Design review of a minibinder against a phosphatase

A cysteine near the end of a helix marked the binding site on this phosphatase. It belonged to a largely nonpolar patch that included two phenylalanines from another helix, while an arginine, glutamines and acidic residues made up the polar part of the site.

The target sequence, which may be a single domain of the phosphatase, was: MRVGIDLDGVCYNFADSFIHYITGIDHKYNIPKYDGEVDKWHFYRDWGMTDEEFVKHCHNGADDMIIFRQGGQRDNAAEAIDFMRAFGNTIHIVTDRSFGTTPESSEDNTRWWLFSHGIHYDTLTFSADKTSVETDVFIEDKLENYDALVAAGVDCYLVDRPWNQDDTKYRKRVRSIQQFATLVGCMSI

The starting design, a 63-residue minibinder, was: KDYNLTDEEEEAFLRLGRHWKREEARTGKDMSFADYLRAAARSGDRRSRRRRRDARRLVRRLL

Predicted complex (target, then binder):
Amino acid sequence: MRVGIDLDGVCYNFADSFIHYITGIDHKYNIPKYDGEVDKWHFYRDWGMTDEEFVKHCHNGADDMIIFRQGGQRDNAAEAIDFMRAFGNTIHIVTDRSFGTTPESSEDNTRWWLFSHGIHYDTLTFSADKTSVETDVFIEDKLENYDALVAAGVDCYLVDRPWNQDDTKYRKRVRSIQQFATLVGCMSI
Amino acid sequence: KDYNLTDEEEEAFLRLGRHWKREEARTGKDMSFADYLRAAARSGDRRSRRRRRDARRLVRRLL
Repeated sequence: MRVGIDLDGVCYNFADSFIHYITGIDHKYNIPKYDGEVDKWHFYRDWGMTDEEFVKHCHNGADDMIIFRQGGQRDNAAEAIDFMRAFGNTIHIVTDRSFGTTPESSEDNTRWWLFSHGIHYDTLTFSADKTSVETDVFIEDKLENYDALVAAGVDCYLVDRPWNQDDTKYRKRVRSIQQFATLVGCMSI
Repeated sequence: KDYNLTDEEEEAFLRLGRHWKREEARTGKDMSFADYLRAAARSGDRRSRRRRRDARRLVRRLL
């Protein structure tokens, strides 16, 4: 099967790298004690940070080679990906990353992180449109991307995160990419 | 098919998956996970008692 994988919120902890970046500069924000996860999509708003300031810091943090290099690997994603590959599946990473002065800032940092963390993939695509790559099964953390993939006929799974607990309609959920890998393994036996 | 594994079955699947990959690296032999599970379920090695029990459960569940 062609396995689609998102990075941010699935394999990569963006908030971890963003907090690391902000605490390393002279800042005016009231950042609470961080325990390894944030509780909402717009987590920075509680710090007295505007959306415009957040975007500016993301651009600077990408150019400084931090926000796409220094985030933690979620759920031992490299192991889960290699497990799915061991069944003969192909891995197609699709990520919406465009911060920095040039596209190379986000793209080169992303390739460096994937290599450094031993994440093995067949294709890497930088696109806000997750349906632009043809896949059979996909893991996502963002509600609007999940819904778009399902509407396109993709077998999509939503990884449980604090920012996606909207249950106004049924969505197929997994706790982690490790659980997703067991399901893909079962489909492949 | 509905693959509603229990939490215990999922953990066993992942532990056996890690062992399978280590054995592939050690031996250089390309073995399917299904064949690995069947071999582990039949193992006479008493040091592998938990692994054998878990493999027998998964063979029954999945194979």

In the starting model, the binder's Y3, F13 and L62 gathered around that cysteine, C186. The binder's first helix supplied most of the interface, running from D7 and E10 at target R175 to W20 at target F83, A86 and F87. All structures and binding changes described here were predicted by computer, and none was measured in a laboratory. Each trial was compared with the reference, meaning the best design up to that point.

Trial 1. W20→M, in the binder's first helix, reduced predicted binding. The tryptophan had rested against target F83, A86 and F87, a nonpolar surface suited to a broad ring. The variant could not be placed on the target reliably, so the methionine's contacts were unknown. Loss of the ring was a possible cause, and the starting design remained the reference.

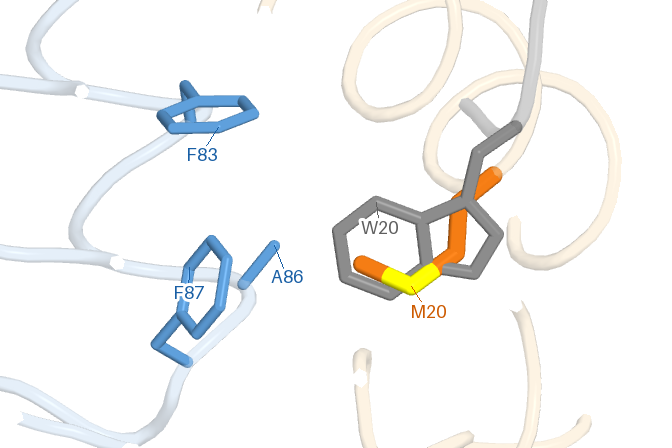
Binder W20→M is shown with target F83, A86 and F87, with the old side chain gray, the new one orange and the target's residues blue. The close-ups each come from a single predicted structure, whose polar contacts are dashed; the discussion ignores those that don't recur across predictions.

Trial 2. With D7→E/W20→L, both in the first helix, computed binding went up. D7 had formed a salt bridge with target R175, whereas the longer E7 simply lay against it, and L20 kept none of the tryptophan's contacts consistently. Elsewhere, binder F33 gained target F83 and binder L62 gained target I189, while binder F13 lost target C186. The contacts at the mutated positions did not explain the gain, and neither mutation could be credited alone. Both were carried forward.

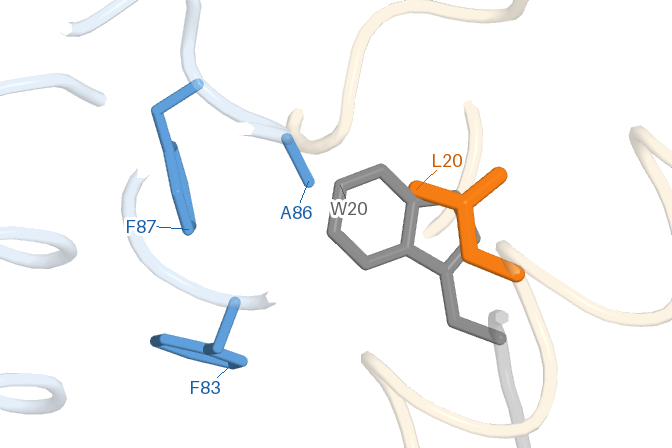
Binder W20→L is shown beside target F83, A86 and F87.

Trial 3. F33→M, in the second helix, was favored by the calculation. Both side chains touched target F83 and F87, so the partners were the same. An unbranched, flexible methionine may have fitted against these rings more comfortably than a rigid phenylalanine did. M33 became part of the reference.

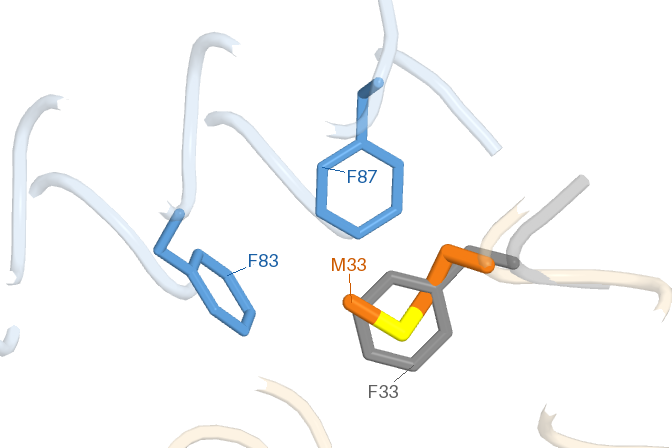
Binder F33→M appears with target F83 and F87.

Trial 4. M33→Y, at the same position, lowered computed binding. Tyrosine still reached target F83 and F87, but binder L14 lost its contact with target Q178. Returning a ring to this position, now with a hydroxyl, may have nudged the first helix out of its fit. M33 was retained.

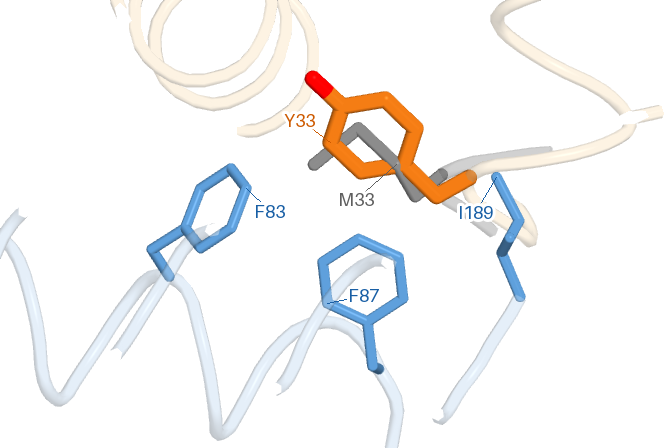
Binder M33→Y is drawn with target F83, F87 and I189.

Trial 5. L5→F, in the loop before the first helix, was disfavored by the calculation. Either residue lay against target C186, but with phenylalanine, binder Y3 lost target M187 and binder E10 no longer nestled against target Q179. The larger side chain found no new partner and appeared to disturb its neighbors. The reference kept L5.

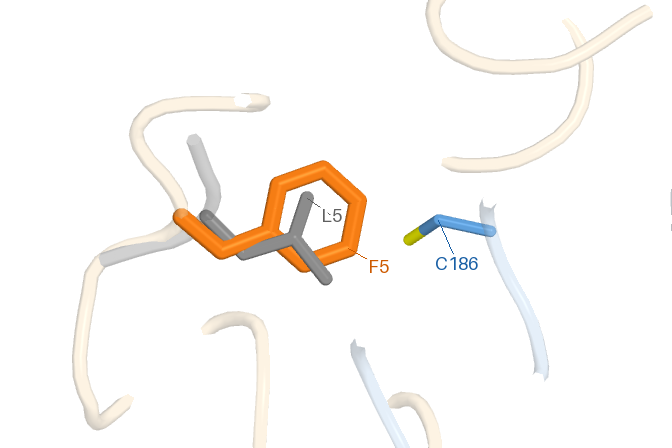
Binder L5→F is shown next to target C186.

Trial 6. After F13→M/L14→M, in the middle of the first helix, computed binding fell sharply. In the reference, F13 touched target F83, F87, T182 and G185, and L14 touched F83, Q178 and T182, so each bridged both target helices. M13 gave up F87 and T182 and picked up C186, while M14 exchanged Q178 for E79. The ring and the branched leucine probably filled this central surface better than two flexible chains, although the loss could not be divided between the mutations. Neither was kept.

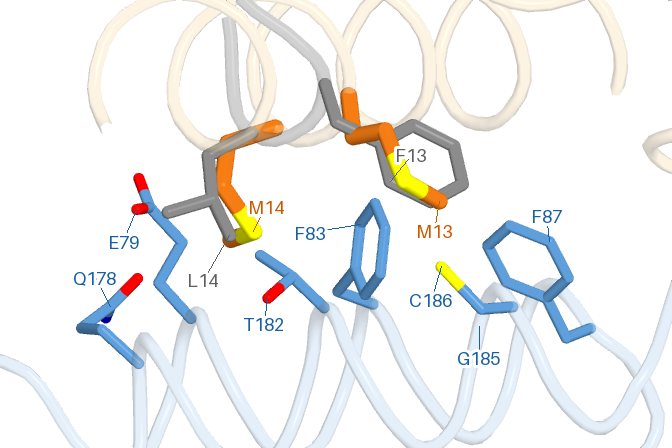
Binder F13→M/L14→M is shown among target E79, F83, F87, Q178, T182, G185 and C186.

Trial 7. For K21→M, farther along the first helix, predicted binding was reduced. The lysine had only grazed target D82, and methionine settled against target F83 and A86. Binder F13 also gained target I189, and binder R18 formed a hydrogen bond to target Q178. However, binder L5 lost target C186, and binder L14 lost target Q178 and T182. The new contacts apparently did not make up for those displaced, and K21 stayed.

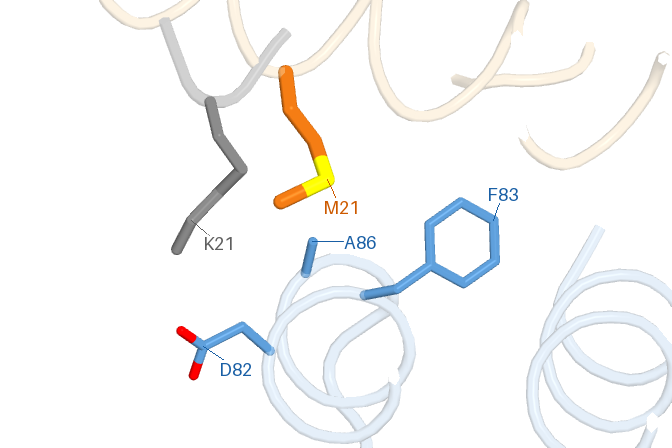
Binder K21→M appears alongside target D82, F83 and A86.

Trial 8. M33→I sent computed binding down. Isoleucine kept target F87 but touched I189 in place of F83. It is nonpolar like methionine, but it branches next to the backbone, has less reach and is less at home in a helix. Any of these differences could have mattered, which suggested that hydrophobicity alone was not enough here. The reference was unchanged.

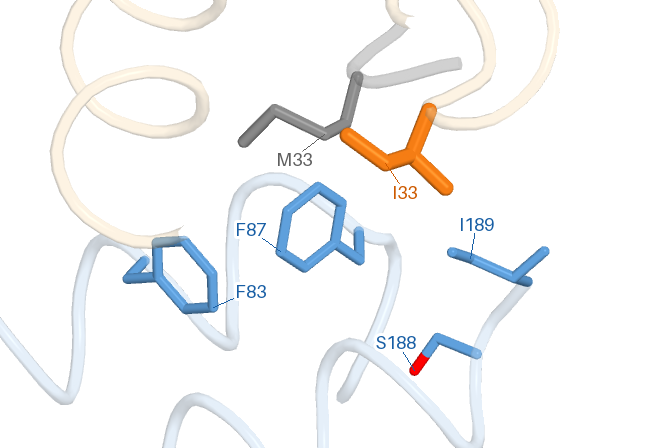
Binder M33→I is drawn with target F83, F87, S188 and I189.

Trial 9. E10→M, in the first helix, was strongly disfavored by the calculation. The glutamate had made a salt bridge with target R175 and a hydrogen bond to Q179, while lying along Q179 and T182. Methionine has a similar length but no carboxylate for those polar interactions. No dependable model of the variant complex emerged, so their loss was an explanation inferred from the reference alone. E10 was kept.

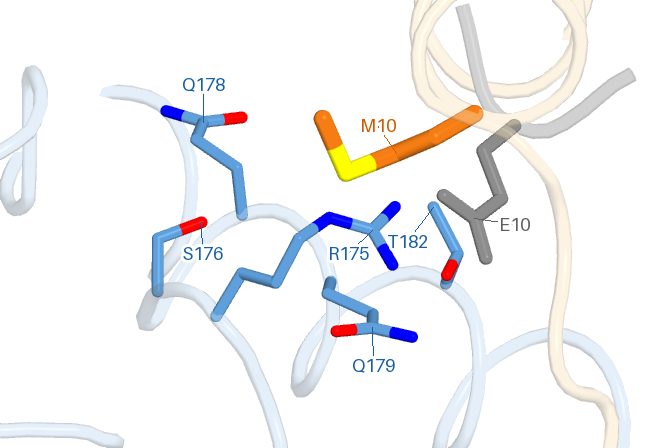
Binder E10→M is shown with target R175, S176, Q178, Q179 and T182.

Trial 10. E10→D greatly reduced predicted binding. Aspartate preserved the salt bridge with target R175 and still touched T182, but its hydrogen bond went to T182 and it lost Q179 altogether. Negative charge was therefore not sufficient. Glutamate's extra methylene probably allowed it to engage R175 and Q179 together, and it remained in the reference.

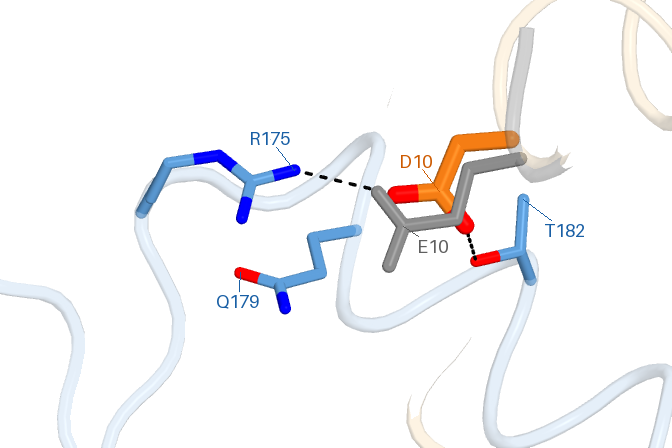
Binder E10→D is shown beside target R175, Q179 and T182.

Trial 11. With K21→R, predicted binding improved. Arginine made fuller contact with target D82 than lysine had, although no salt bridge was seen, and binder E10 lost its close fit against target Q179. The longer side chain and its flat guanidinium group may have reached this acidic spot more easily while preserving the positive charge. R21 was carried forward.

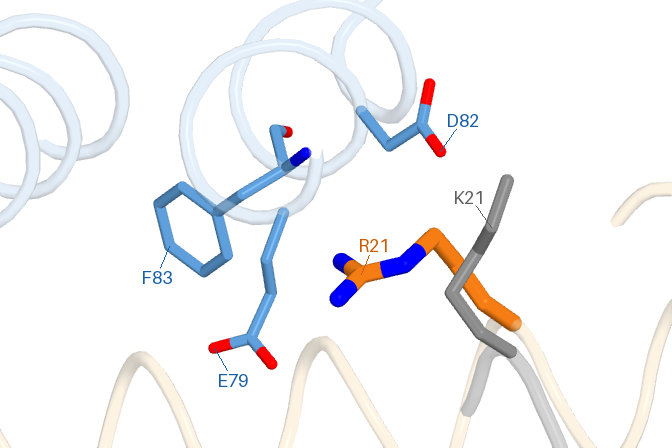
Binder K21→R appears with target E79, D82 and F83.

Trial 12. A34→W, in the second helix, brought a large drop in computed binding. The alanine had been at the very edge of contact with target I189, and the variant's position on the target was too uncertain to interpret. A bulky indole may not have fitted where a methyl group had sat, since a light contact does not always mean spare room. A34 was retained.

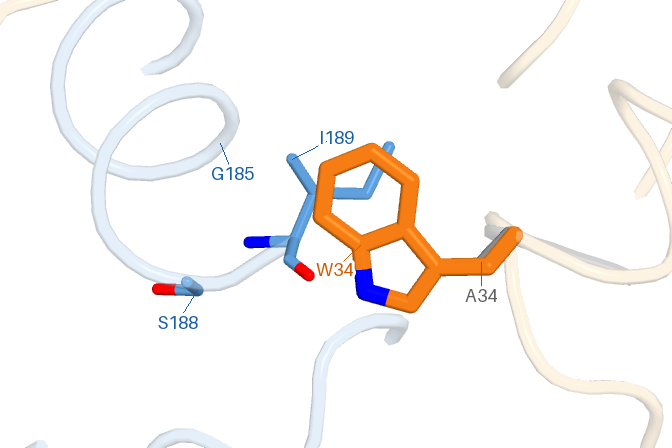
Binder A34→W is shown with target G185, S188 and I189, with the variant laid onto the earlier design's pose.

Trial 13. L20→W, a return to the starting residue, raised computed binding. Leucine had lacked a consistent partner, whereas tryptophan covered target A86 and F87. Binder E10 regained its fit against target Q179, binder F13 regained target C186, and binder R21 reached target A86. The ring seemed to help seat the whole helix. This hinted that leucine had not been the source of the gain in trial 2, although positions 21 and 33 had changed since then. W20 joined E7, R21 and M33 in the reference.

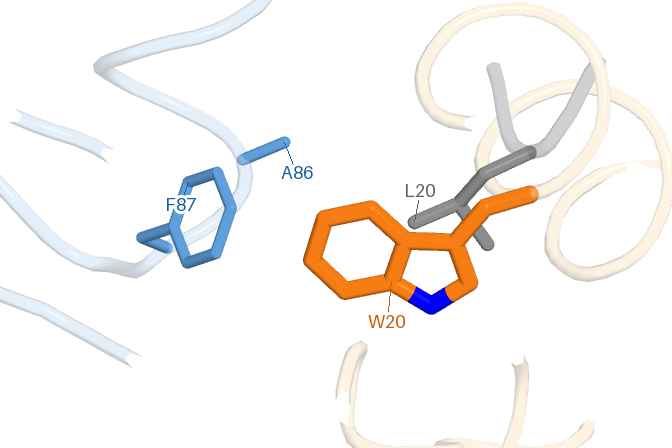
Binder L20→W is drawn against target A86 and F87.

Trial 14. A34→W, now in the presence of W20, was heavily disfavored by the calculation. This time the complex could be interpreted: W34 lay against target F87 and I189, and binder M33 gained both a side-by-side contact and a backbone-to-backbone hydrogen bond with target A86. Meanwhile, binder W20 lost target F87, binder F13 lost target C186 and binder R21 lost target A86. The two tryptophans may have competed for F87, but the drop had also occurred with L20, so excess bulk at position 34 better fitted both trials. Alanine stayed.

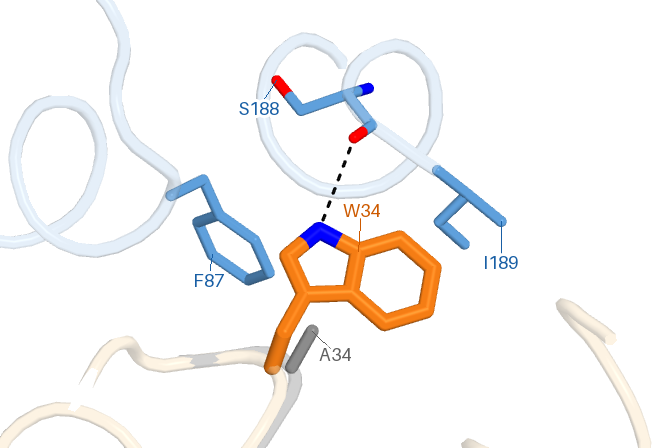
Binder A34→W is shown with target F87, S188 and I189, with the old binder laid onto the new pose.

Trial 15. On E10→V, computed binding went down. Valine still touched target Q179 and T182 but could form neither the salt bridge with R175 nor the hydrogen bond to Q179. Together with the methionine and aspartate results, this suggested that the position needed both a carboxylate and the reach of glutamate. The mutation was dropped.

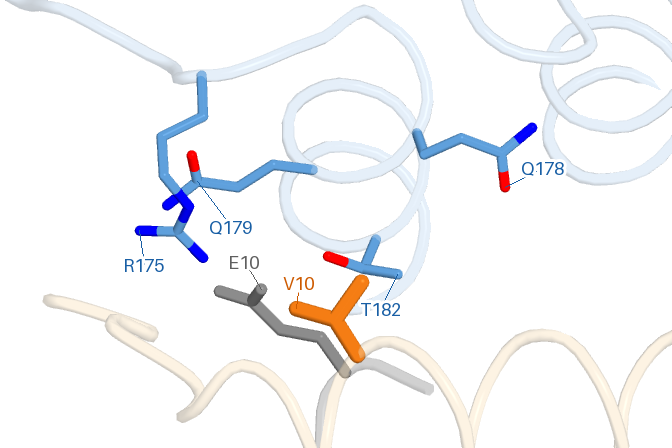
Binder E10→V appears beside target R175, Q178, Q179 and T182.

Trial 16. M33→F, a return to the starting residue, cut predicted binding sharply. In this reference methionine touched target F87 and I189, as did the phenylalanine, so the local partners did not explain the loss. Binder R21 did lose target D82, possibly because the stiff ring shifted the binder. The direction agreed with trials 3 and 4, and M33 was kept.

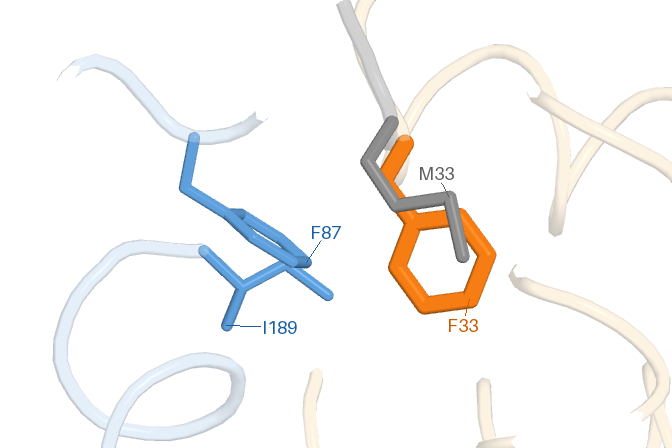
Binder M33→F is drawn with target F87 and I189.

Trial 17. R18→N, in the first helix, was disfavored by the calculation. Arginine had lain against target E79 and formed a salt bridge with it, whereas the short, neutral asparagine hardly reached it. Binder R21 gained a salt bridge with target D82, but this apparently did not compensate. R18 remained in place.

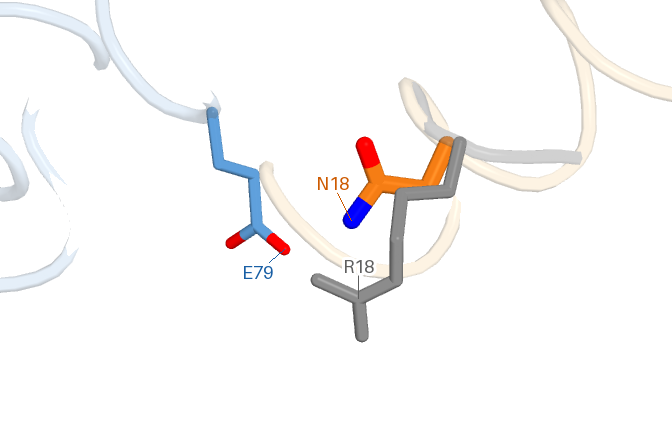
Binder R18→N is shown next to target E79.

The best design overall came from trial 13 and differed from the start by D7→E/K21→R/F33→M. Its predicted binding was greatly improved over that of the starting design, and its interface was modelled with confidence.

Its sequence was: KDYNLTEEEEEAFLRLGRHWRREEARTGKDMSMADYLRAAARSGDRRSRRRRRDARRLVRRLL

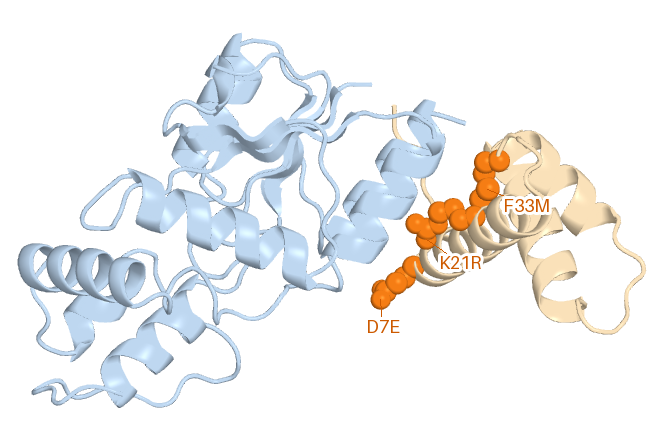
The whole final complex is shown with the target pale blue, the binder pale orange and the side chains that differ from the start as orange spheres.

The predictions favored a binder helix with a nonpolar center and charged partners on either side. Binder F13 and L14 spanned target F83 and T182, and replacing both with methionine was costly. At binder position 20, tryptophan against target A86 and F87 was preferred to leucine or methionine. At position 33, flexible methionine beside target F87 was preferred to phenylalanine, tyrosine or isoleucine. Binder Y3, L5 and L62 surrounded target C186, and L62 and L63 met target I189, although of these only L5 was varied.

Among the polar positions, the predictions favored glutamate at binder position 10, long enough to engage target R175 and Q179 together, and arginines at 18 and 21 facing target E79 and D82. Binder E7 lay against target R175, but its contribution was never isolated. The changes to avoid, by these calculations, were shortening or neutralizing binder E10, removing the positive charge at 18 or 21, and adding aromatic bulk at 5, 33 or 34.